# Tuning a nanobody against a DUF4254 domain-containing protein

The target is a bacterial DUF4254 domain-containing protein: MEKTRRIELIQRSLGLRHKLKVHESSKLPDSHEELAVMLIAKWELEDELHAIEQMLAQSRHDNVQKKRQEMESSKGPLKKKKKV

The starting binder is a 118-residue nanobody: QVQLVESGGGLVQPGGSLRLSCAASGFTVKDSLMTWVRQAPGKGPEWIAVIYEAGNIWRTDSTKGRFTISRDNAKNTLYLQMTSLKPEDTALYYCAKIDLEGGLSYYRGPGTQVTVSS

Predicted complex (target, then binder):
């Protein structure tokens, strides 16, 4: 995943976490219809947040494997040759 | 810890019937506000039925009385009886526990797929 896109997803996830905190502080409605609106709104925010977090977790996993491969290819032989 | 597992979904023909089950653990269904929510592909979630602690129910008008929420407190299980199924009922159906103390929160299962098709 490109670095700019990763930063955008992190920023969006933080915004969604803020909206969820505001939603948790909201006054409970007296009517079933208003409660349904609140439930549905929270449900959609949590689904979007979860999807973003899964994309970021996959990107982190891919980056760790890429760094491990780069370290193995450059760390061993190059360091031994420079010792000479 | 709260866990909910839905079952009983599947492929069914129009006009058919299904009963969805929701096995609950980590809390008592009788003492809880329990609900069913469905979400069709590419659409927002729809709150379709609620059973309150006292046993009274609410149902969305959109299903026109074809779906009935119920519970078996001895089995700690929530049900959704679905009849006269239509292709528009095709969705992922979620069981959820609603908590209204300190604001609105919920716990939900992974859902069970209902597909109504010829």
């Amino acid at each position: 995943m490109e670095k700019t896109r990763r930063i955008e997803l992190i920023q969006r996830s933080l915004g969604l976490r803020h909206k969820l905190k505001v939603h948790e502080s909201s006054k409970l409605p007296d009517s079933h219809e208003e409660l349904a609106v609140m439930l549905i709104a929270k449900w959609e925010l949590e689904d979007e947040l979860h999807a973003i977090e899964q994309m970021l977790a996959q990107s982190r996993h891919d980056n760790v494997q890429k760094k491990r491969q780069e370290m193995e290819s450059s760390k061993g032989p190059l360091k031994k040759k420079k010792k000479v | 810890q709260v866990q909910l597992v839905e079952s009983g979904g599947g492929l069914v023909q129009p006009g058919g019937s299904l009963r969805l089950s929701c096995a609950a653990s980590g809390f008592t269904v009788k003492d809880s506000l329990m609900t069913w929510v469905r979400q069709a592909p590419g659409k927002g979630p729809e709150w379709i039925a609620v059973i309150y602690e006292a046993g009274n129910i609410w149902r969305t008008d959109s299903t026109k009385g074809r779906f009935t929420i119920s519970r078996d407190n001895a089995k700690n299980t929530l049900y959704l009886q679905m009849t006269s199924l239509k292709p528009e009922d095709t969705a992922l159906y979620y069981c959820a526990k609603i908590d209204l103390e300190g604001g609105l929160s919920y716990y939900r299962g992974p859902g069970t797929q209902v597909t109504v098709s010829s």

The site is mostly helical. Target L35, M38, L39, I40 and W43 offer a hydrophobic surface, with target H32 toward one end and the charged target residues K42, E46 and D47 toward the other. The nanobody's CDR2 loop meets target H32, while its CDR3 loop and framework share the hydrophobic stretch and reach the charges.

Numbering is sequential along each chain, and residues belong to the binder unless marked as the target's. All structures and binding changes here are computational predictions, with no measurement to confirm them. Each design is compared with the parent sequence, meaning the best one so far.

## 1. W58L+L104Y

Would W58L+L104Y bind less well than the starting sequence? Yes, it is predicted to bind less well.

In the parent, W58 in CDR2 rests against target H32. L104 in CDR3 contacts target L35, M38 and L39, with a backbone hydrogen bond to target K42. The variant cannot be placed reliably, so either the lost aromatic ring at 58 or the larger, more polar side chain at 104 could be responsible.

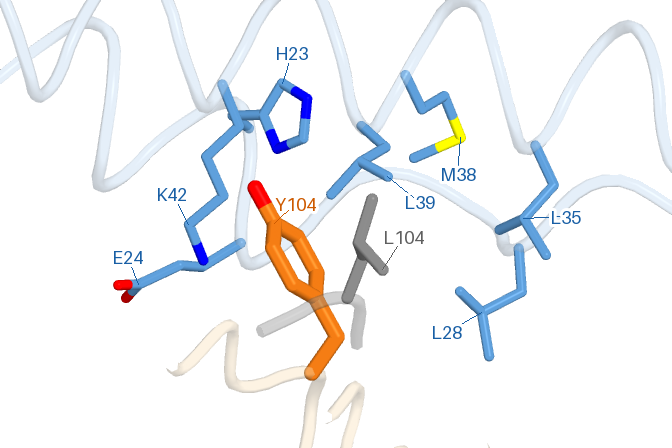
L104Y laid onto the parent's pose near target L35, M38, L39 and K42, with the old side chain gray, the new one orange and target residues blue. Only one of the repeated predictions is pictured each time, with dashes for its possible hydrogen bonds; the discussion ignores those that don't recur across predictions.

## 2. G103L+Y106N

After G103L+Y106N, how well does the nanobody bind? Less well than before, the prediction says.

Within CDR3, G103 only grazes target E24 and L28, whereas Y106 lies against target L39, K42 and W43 and hydrogen bonds to target E46. No dependable structure emerges for the variant. Asparagine is probably too small to replace the ring, though the added leucine may also contribute.

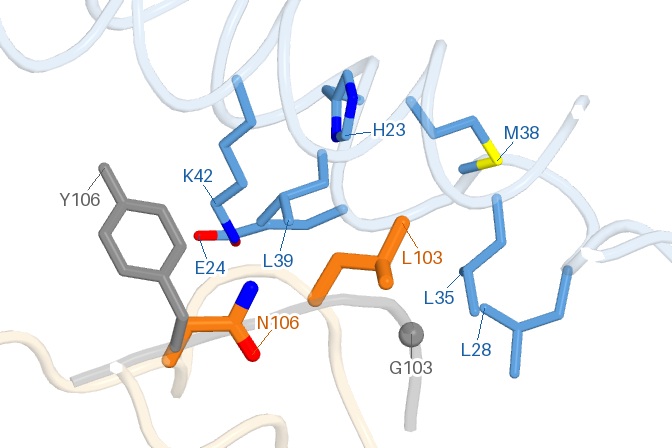
G103L+Y106N overlaid on the parent's pose, with target E24, L28, L39 and K42.

## 3. A54S+G103S

Is it true that A54S+G103S would impair recognition of the target? No, predicted recognition improves greatly, and this becomes the parent sequence.

Position 54 in CDR2 has no lasting target contact before or after. S103 settles against target E24, which glycine only brushed. Elsewhere, W47 gains contact with target I40, A96 reaches target W43, and W58 hydrogen bonds to target H32. Serine may steady CDR3 by limiting backbone freedom, but neither substitution can be credited alone.

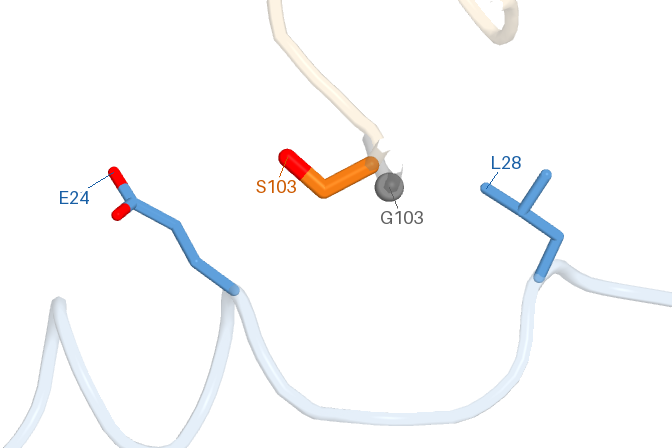
G103S beside target E24 and L28.

## 4. L33P+S103G

Is L33P+S103G predicted to improve on the parent sequence? No, it is a large step backward.

L33 in CDR1 lightly touches target L35, and proline keeps no steady contact. Glycine at 103 trades packing against target E24 for glancing contacts with target E24, S26 and L28. These changes seem small for such a loss. Proline, which lacks a backbone hydrogen bond donor, might also distort CDR1.

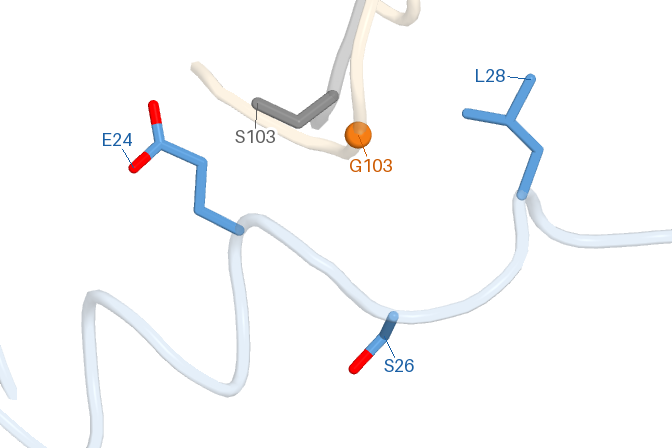
S103G near target E24, S26 and L28.

## 5. L100Y+S105R+Y106L

Say we build in L100Y+S105R+Y106L: gain, loss or no real change? A large loss in predicted binding.

In the parent's CDR3, L100 contacts target P29, S105 skims target K42, and Y106 spans target L39 to E46. The new contacts are uncertain. Leucine cannot make tyrosine's hydrogen bond to target E46, and arginine could bring positive charge close to target K42, so there are several plausible causes.

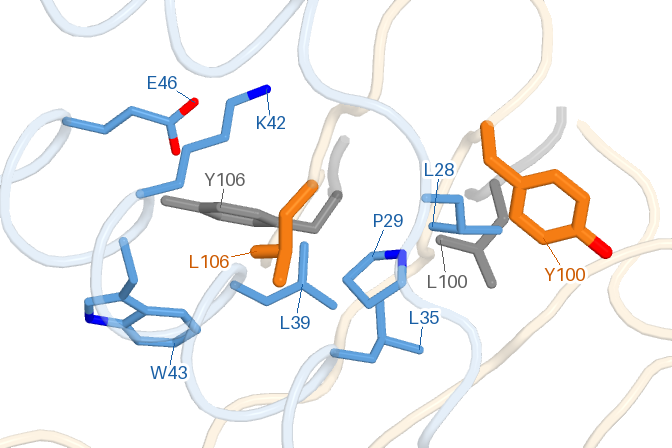
Y106L and L100Y with target L28, P29, L39, K42, W43 and E46.

## 6. L100T+L104D

Is L100T+L104D worth pursuing? No, it is expected to bind far worse.

The parent's L100 sits against target P29, and L104 against target H23, M38 and L39. The variant has no trustworthy bound arrangement. Both substitutions remove hydrophobic surface, and burying aspartate beside methionine and leucine would probably cost its favorable interactions with water.

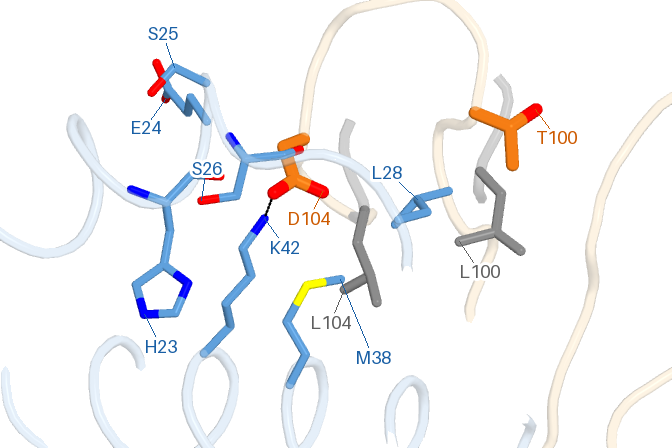
L104D and L100T with target H23, E24, L28, M38 and K42.

## 7. L33I+W58Y+S103G

Would L33I+W58Y+S103G bind less well than the parent sequence? No, it is predicted to bind better. The new parent carries L33I+A54S+W58Y, with glycine back at 103.

I33 grazes target L35 as leucine did. Y58 stays against target H32 without tryptophan's hydrogen bond, and G103 only brushes target E24 and L28. Packing shifts elsewhere: V37 gains target I40, Y52 gains target H32 and I98 gains target L35, while W47 leaves target H32, L35 and L39. The benefit may come from this overall reseating, so it does not show that glycine is preferable at 103.

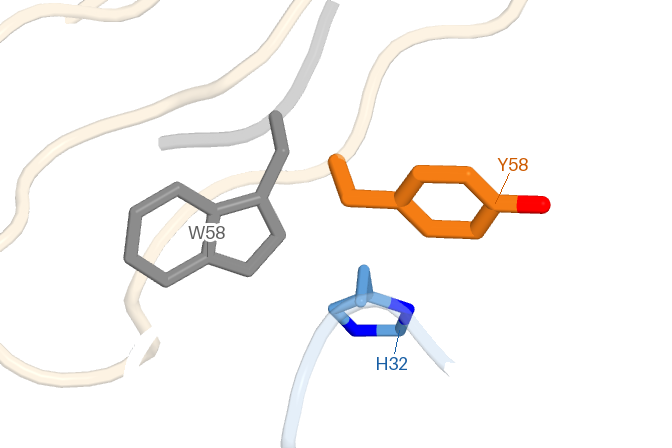
W58Y beside target H32.

## 8. I33L+Y52D+Y58W

After I33L+Y52D+Y58W, how well does the nanobody bind? Far less well, by prediction.

L33 still skims target L35, and W58 contacts target H32 and E33, but D52 loses the ring's packing against target H32. V50 picks up that histidine, while I98 loses target L35 and L100 loses target P29. Since positions 33 and 58 merely return to their starting residues, Y52D is a natural suspect, although the reversals may cost something too.

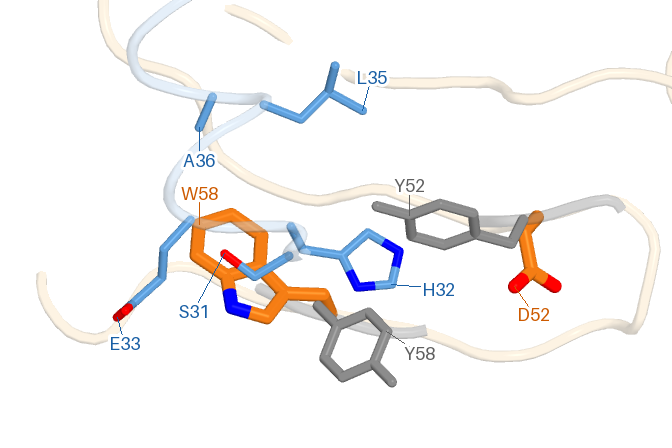
Y58W and Y52D around target H32, E33 and L35.

## 9. I33W+T35V

Is it true that I33W+T35V would impair recognition? Yes, computed recognition is impaired.

These CDR1 positions go from faint contact to real packing, W33 against target L35 and V35 against target L39. Y52 also reaches target L35, while V37 loses target I40. The contacts do not readily explain the decline, a reminder that added hydrophobic contact need not make a better design.

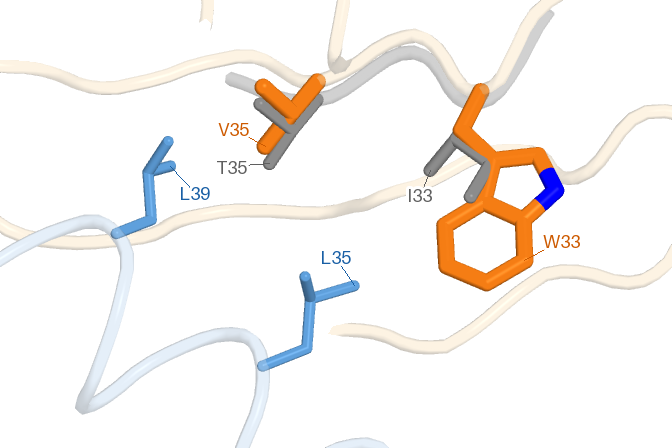
I33W+T35V facing target L35 and L39.

## 10. Y52N+L104P

Is Y52N+L104P predicted to be an improvement? No, it falls far behind the parent sequence.

The substitutions remove the ring lying on target H32 and the leucine meeting target H23, M38 and L39. How the variant would sit is unresolved. Proline could also bend CDR3 enough to disturb the backbone hydrogen bond to target K42.

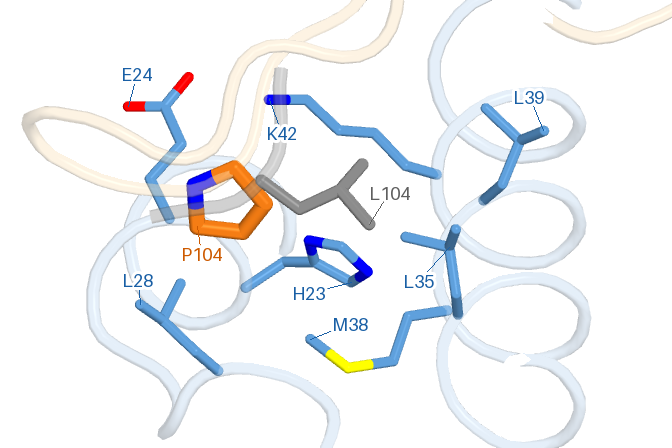
L104P superimposed on the parent's pose, near target H23, M38, L39 and K42.

## 11. N56D+G103S

Suppose we introduce N56D+G103S: gain, loss or no real change? A predicted gain, and both substitutions join the parent sequence.

Position 56 in CDR2 makes no steady target contact as either residue. S103 again replaces glycine's light touch with packing against target E24. Its appearance in another improved design suggests that serine suits this spot, but an indirect effect of D56 cannot be excluded.

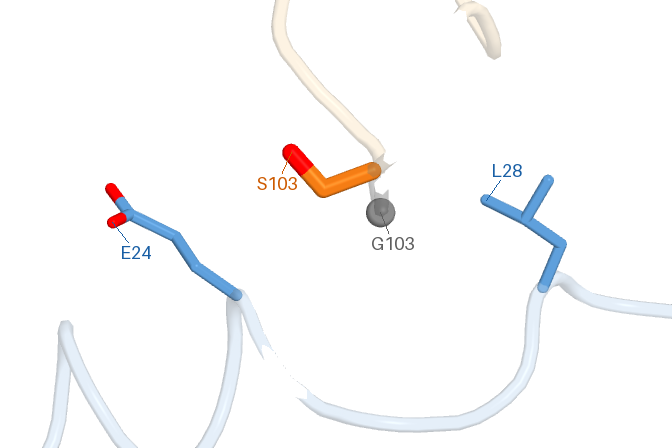
G103S next to target E24 and L28.

## 12. T35V+Y106N

Is T35V+Y106N worth pursuing for binding? No, its modelled binding is far worse.

T35 scarcely reaches target L39, while Y106 covers target L39, K42 and W43 and hydrogen bonds to target E46. The variant yields no reliable complex. Losing tyrosine looks like the larger sacrifice, but each substitution has already appeared in a poorer design, and neither is tested alone.

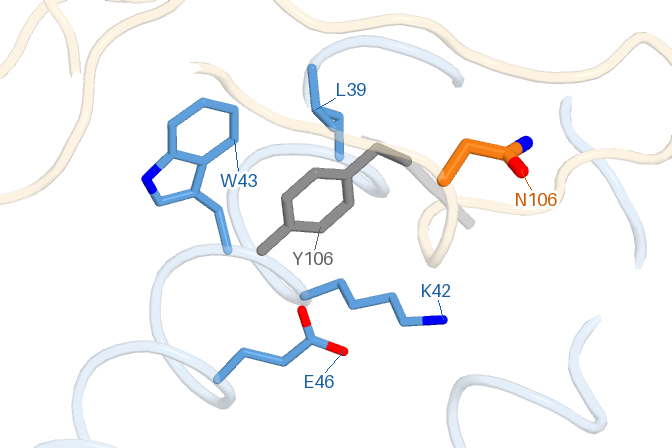
Y106N laid onto the parent's pose, beside target L39, K42, W43 and E46.

## 13. I98Y+L104R

Would I98Y+L104R bind less well than the parent sequence? Yes, much less well in the prediction.

In CDR3, I98 contacts target L35. Tyrosine extends that to target M38 and L39 and hydrogen bonds to the backbone of target L35. R104, however, gives up target H23, M38 and L39 and the bond to target K42, merely grazing target E24. A96, L100 and S103 also lose contacts. A charged residue seems poorly suited to leucine's place, though the bulkier Y98 might help displace it.

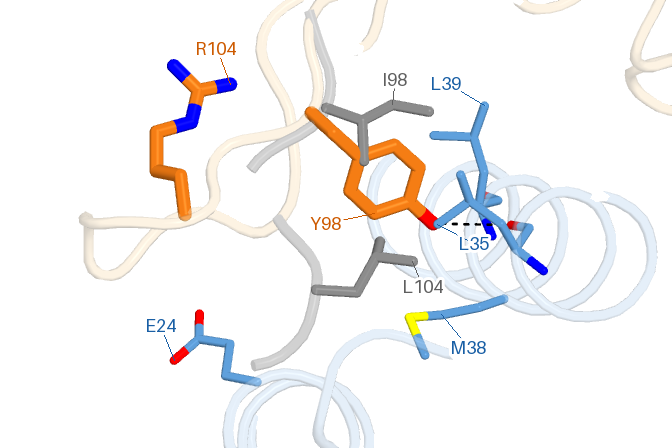
L104R and I98Y with target E24, L35, M38 and L39, the parent binder laid onto the new pose.

## 14. S103M+S105D

After S103M+S105D, how well does the nanobody bind? About as well as before, by prediction, so the parent sequence stays.

M103 keeps serine's contact with target E24. D105 turns a slight touch on target K42 into a salt bridge, but also sits near the negative target E46, and L100 loses target L28. Attraction and repulsion may roughly cancel, which is why a new charge must be judged against all its neighbors.

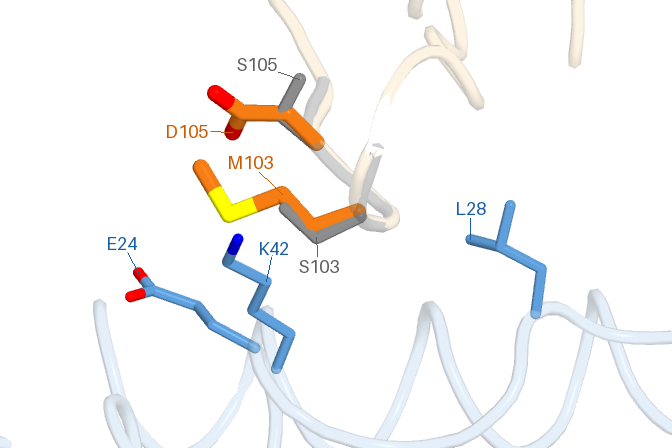
S103M+S105D with target E24, L28 and K42.

## 15. I98R+S103G+S105T

Is it true that I98R+S103G+S105T would impair recognition? Yes, predicted recognition suffers badly.

In the parent, I98 meets target L35, S103 meets target E24, and S105 brushes target K42. The variant's placement is too uncertain to read contacts from. Glycine at 103 occurs in earlier parents and threonine resembles serine, so the likeliest problem is arginine's charge beside the hydrophobic target L35.

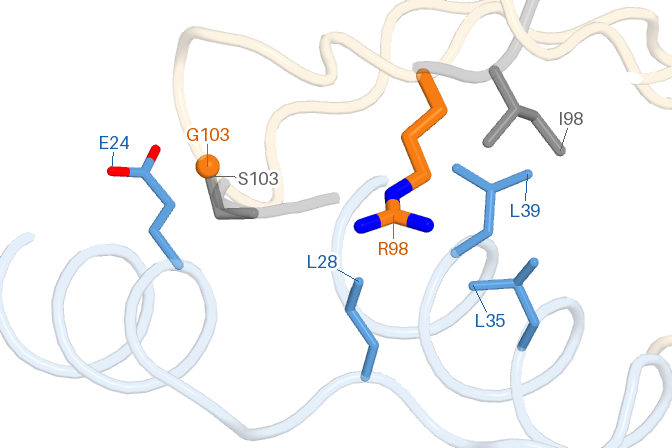
I98R and S103G with target E24, L28, L35 and L39.

## 16. I98Y+L104D

Does the prediction make I98Y+L104D an improvement? No, it is a major step backward.

Y98 keeps target L35 and adds target L39, and I33 gains packing against target L35. D104 loses leucine's packing and backbone hydrogen bond, only skimming target H23, E24, S26 and K42. A96 and L100 lose contacts too. Either charge at 104 now accompanies a large loss, suggesting a need for hydrophobic character, although neither is tested alone.

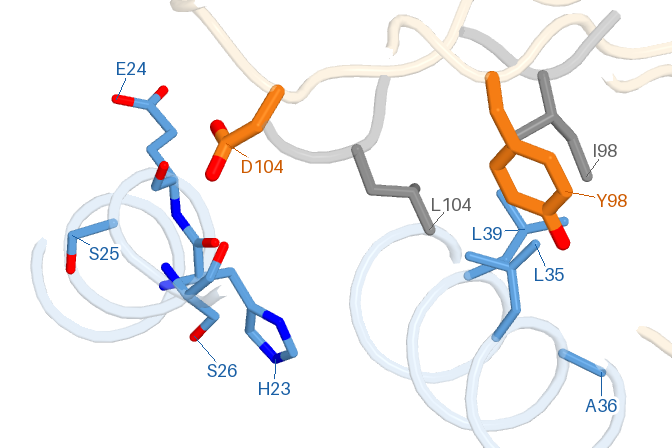
L104D and I98Y near target H23, E24, S26, L35 and L39.

## 17. G102L+L104F

Say we make G102L+L104F: gain, loss or no real change? No real change in predicted binding, and the parent sequence is kept.

Position 102 in CDR3 hardly touches target L28 either way. F104 preserves leucine's contacts and the backbone bond to target K42, and adds target P29. I33 gains target L35, while V37 loses target I40 and A96 loses target W43. A nonpolar ring apparently can fill leucine's role.

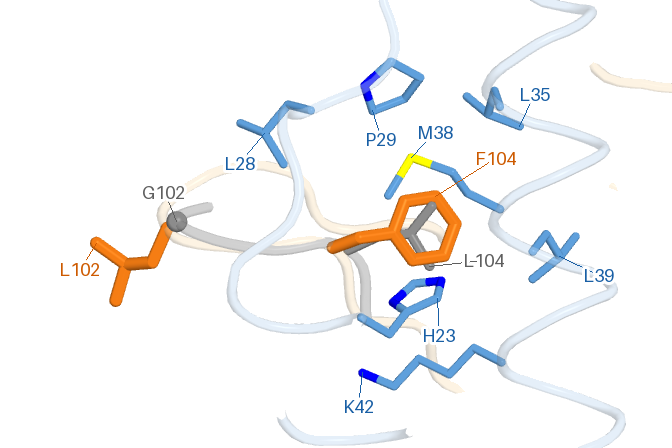
L104F and G102L among target H23, L28, P29, M38, L39 and K42.

## 18. Y58S+Y106K

Is Y58S+Y106K worth taking further? No, it is computed to bind far worse.

It removes aromatic rings at both ends of the site, Y58 from target H32 and Y106 from target L39, K42, W43 and E46. No convincing bound structure results. Lysine might pair with target E46, but it lacks a flat packing face and could be repelled by target K42.

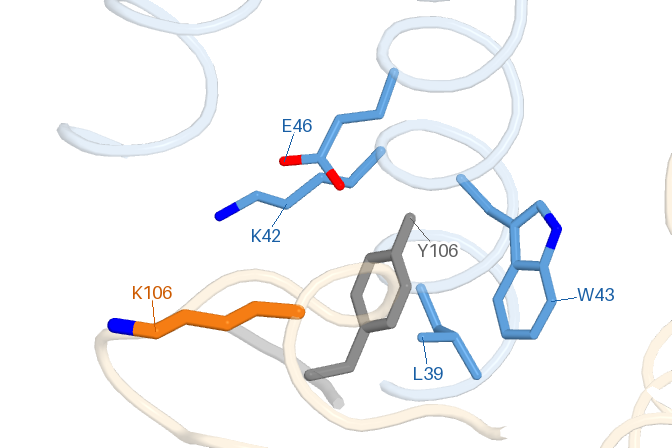
Y106K overlaid on the parent's pose, with target L39, K42, W43 and E46.

## 19. I33V+Y106N

Would I33V+Y106N bind less well than the parent sequence? Yes, weaker binding is predicted.

V33 grazes target L35 just as isoleucine does. N106 retains only target L39 from tyrosine's broad footprint. Its neighbors adjust: R108 forms a salt bridge with target E46, I98 reaches target L39, and L104 leans on target K42. However, L104 loses its backbone hydrogen bond and target H23, and V37 loses target I40. The adjustments apparently cannot replace the ring.

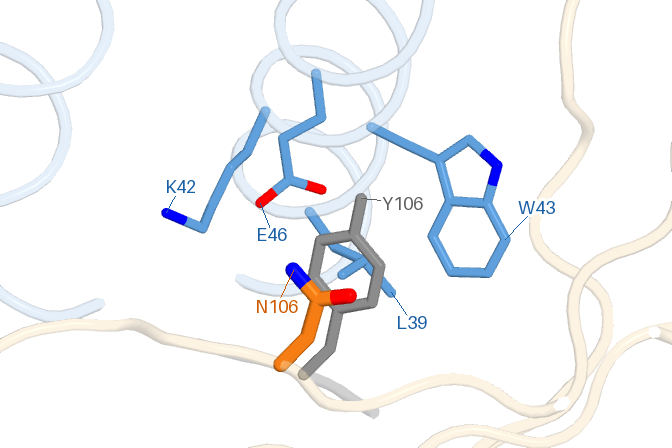
Y106N beside target L39, K42, W43 and E46.

## What this target wants from a binder

The best overall is design 11, which carries L33I+A54S+N56D+W58Y+G103S and is predicted to bind far better than the start, with a confidently modelled interface.

Its sequence is: QVQLVESGGGLVQPGGSLRLSCAASGFTVKDSIMTWVRQAPGKGPEWIAVIYESGDIYRTDSTKGRFTISRDNAKNTLYLQMTSLKPEDTALYYCAKIDLEGSLSYYRGPGTQVTVSS

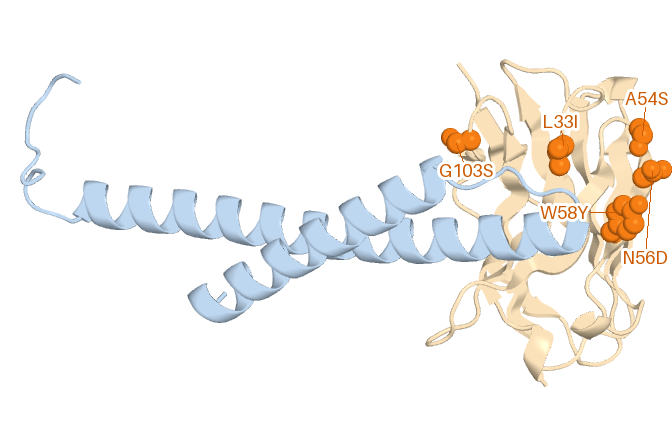
The final complex, with the target pale blue, the binder pale orange and side chains that differ from the start as orange spheres.

The predictions favor hydrophobic cover for the target's helical surface, with polar contacts at its edges. In CDR3, that means tyrosine at 106 to pack and hydrogen bond to target E46, leucine or phenylalanine at 104 against target M38 and L39, isoleucine at 98 against target L35, and leucine at 100 by target L28 and P29. Serine at 103 appears useful beside target E24, with methionine seemingly tolerated.

In CDR2, they favor aromatic rings at 52 and 58 around target H32. Framework residues V37, P45, W47 and Y94 together cover target A36, I40 and W43, and R108 pairs with target D47, though no design tests alternatives there.

The predictions disfavor designs with a charge, proline or tyrosine at 104, any tested replacement of Y106, arginine or tyrosine at 98, small polar residues at 52 or 58, proline or tryptophan at 33, or valine at 35. Because substitutions always come in groups, these preferences remain inferences. Together they suggest protecting the established packing first, since new contacts nearby do not make up for its loss in these designs.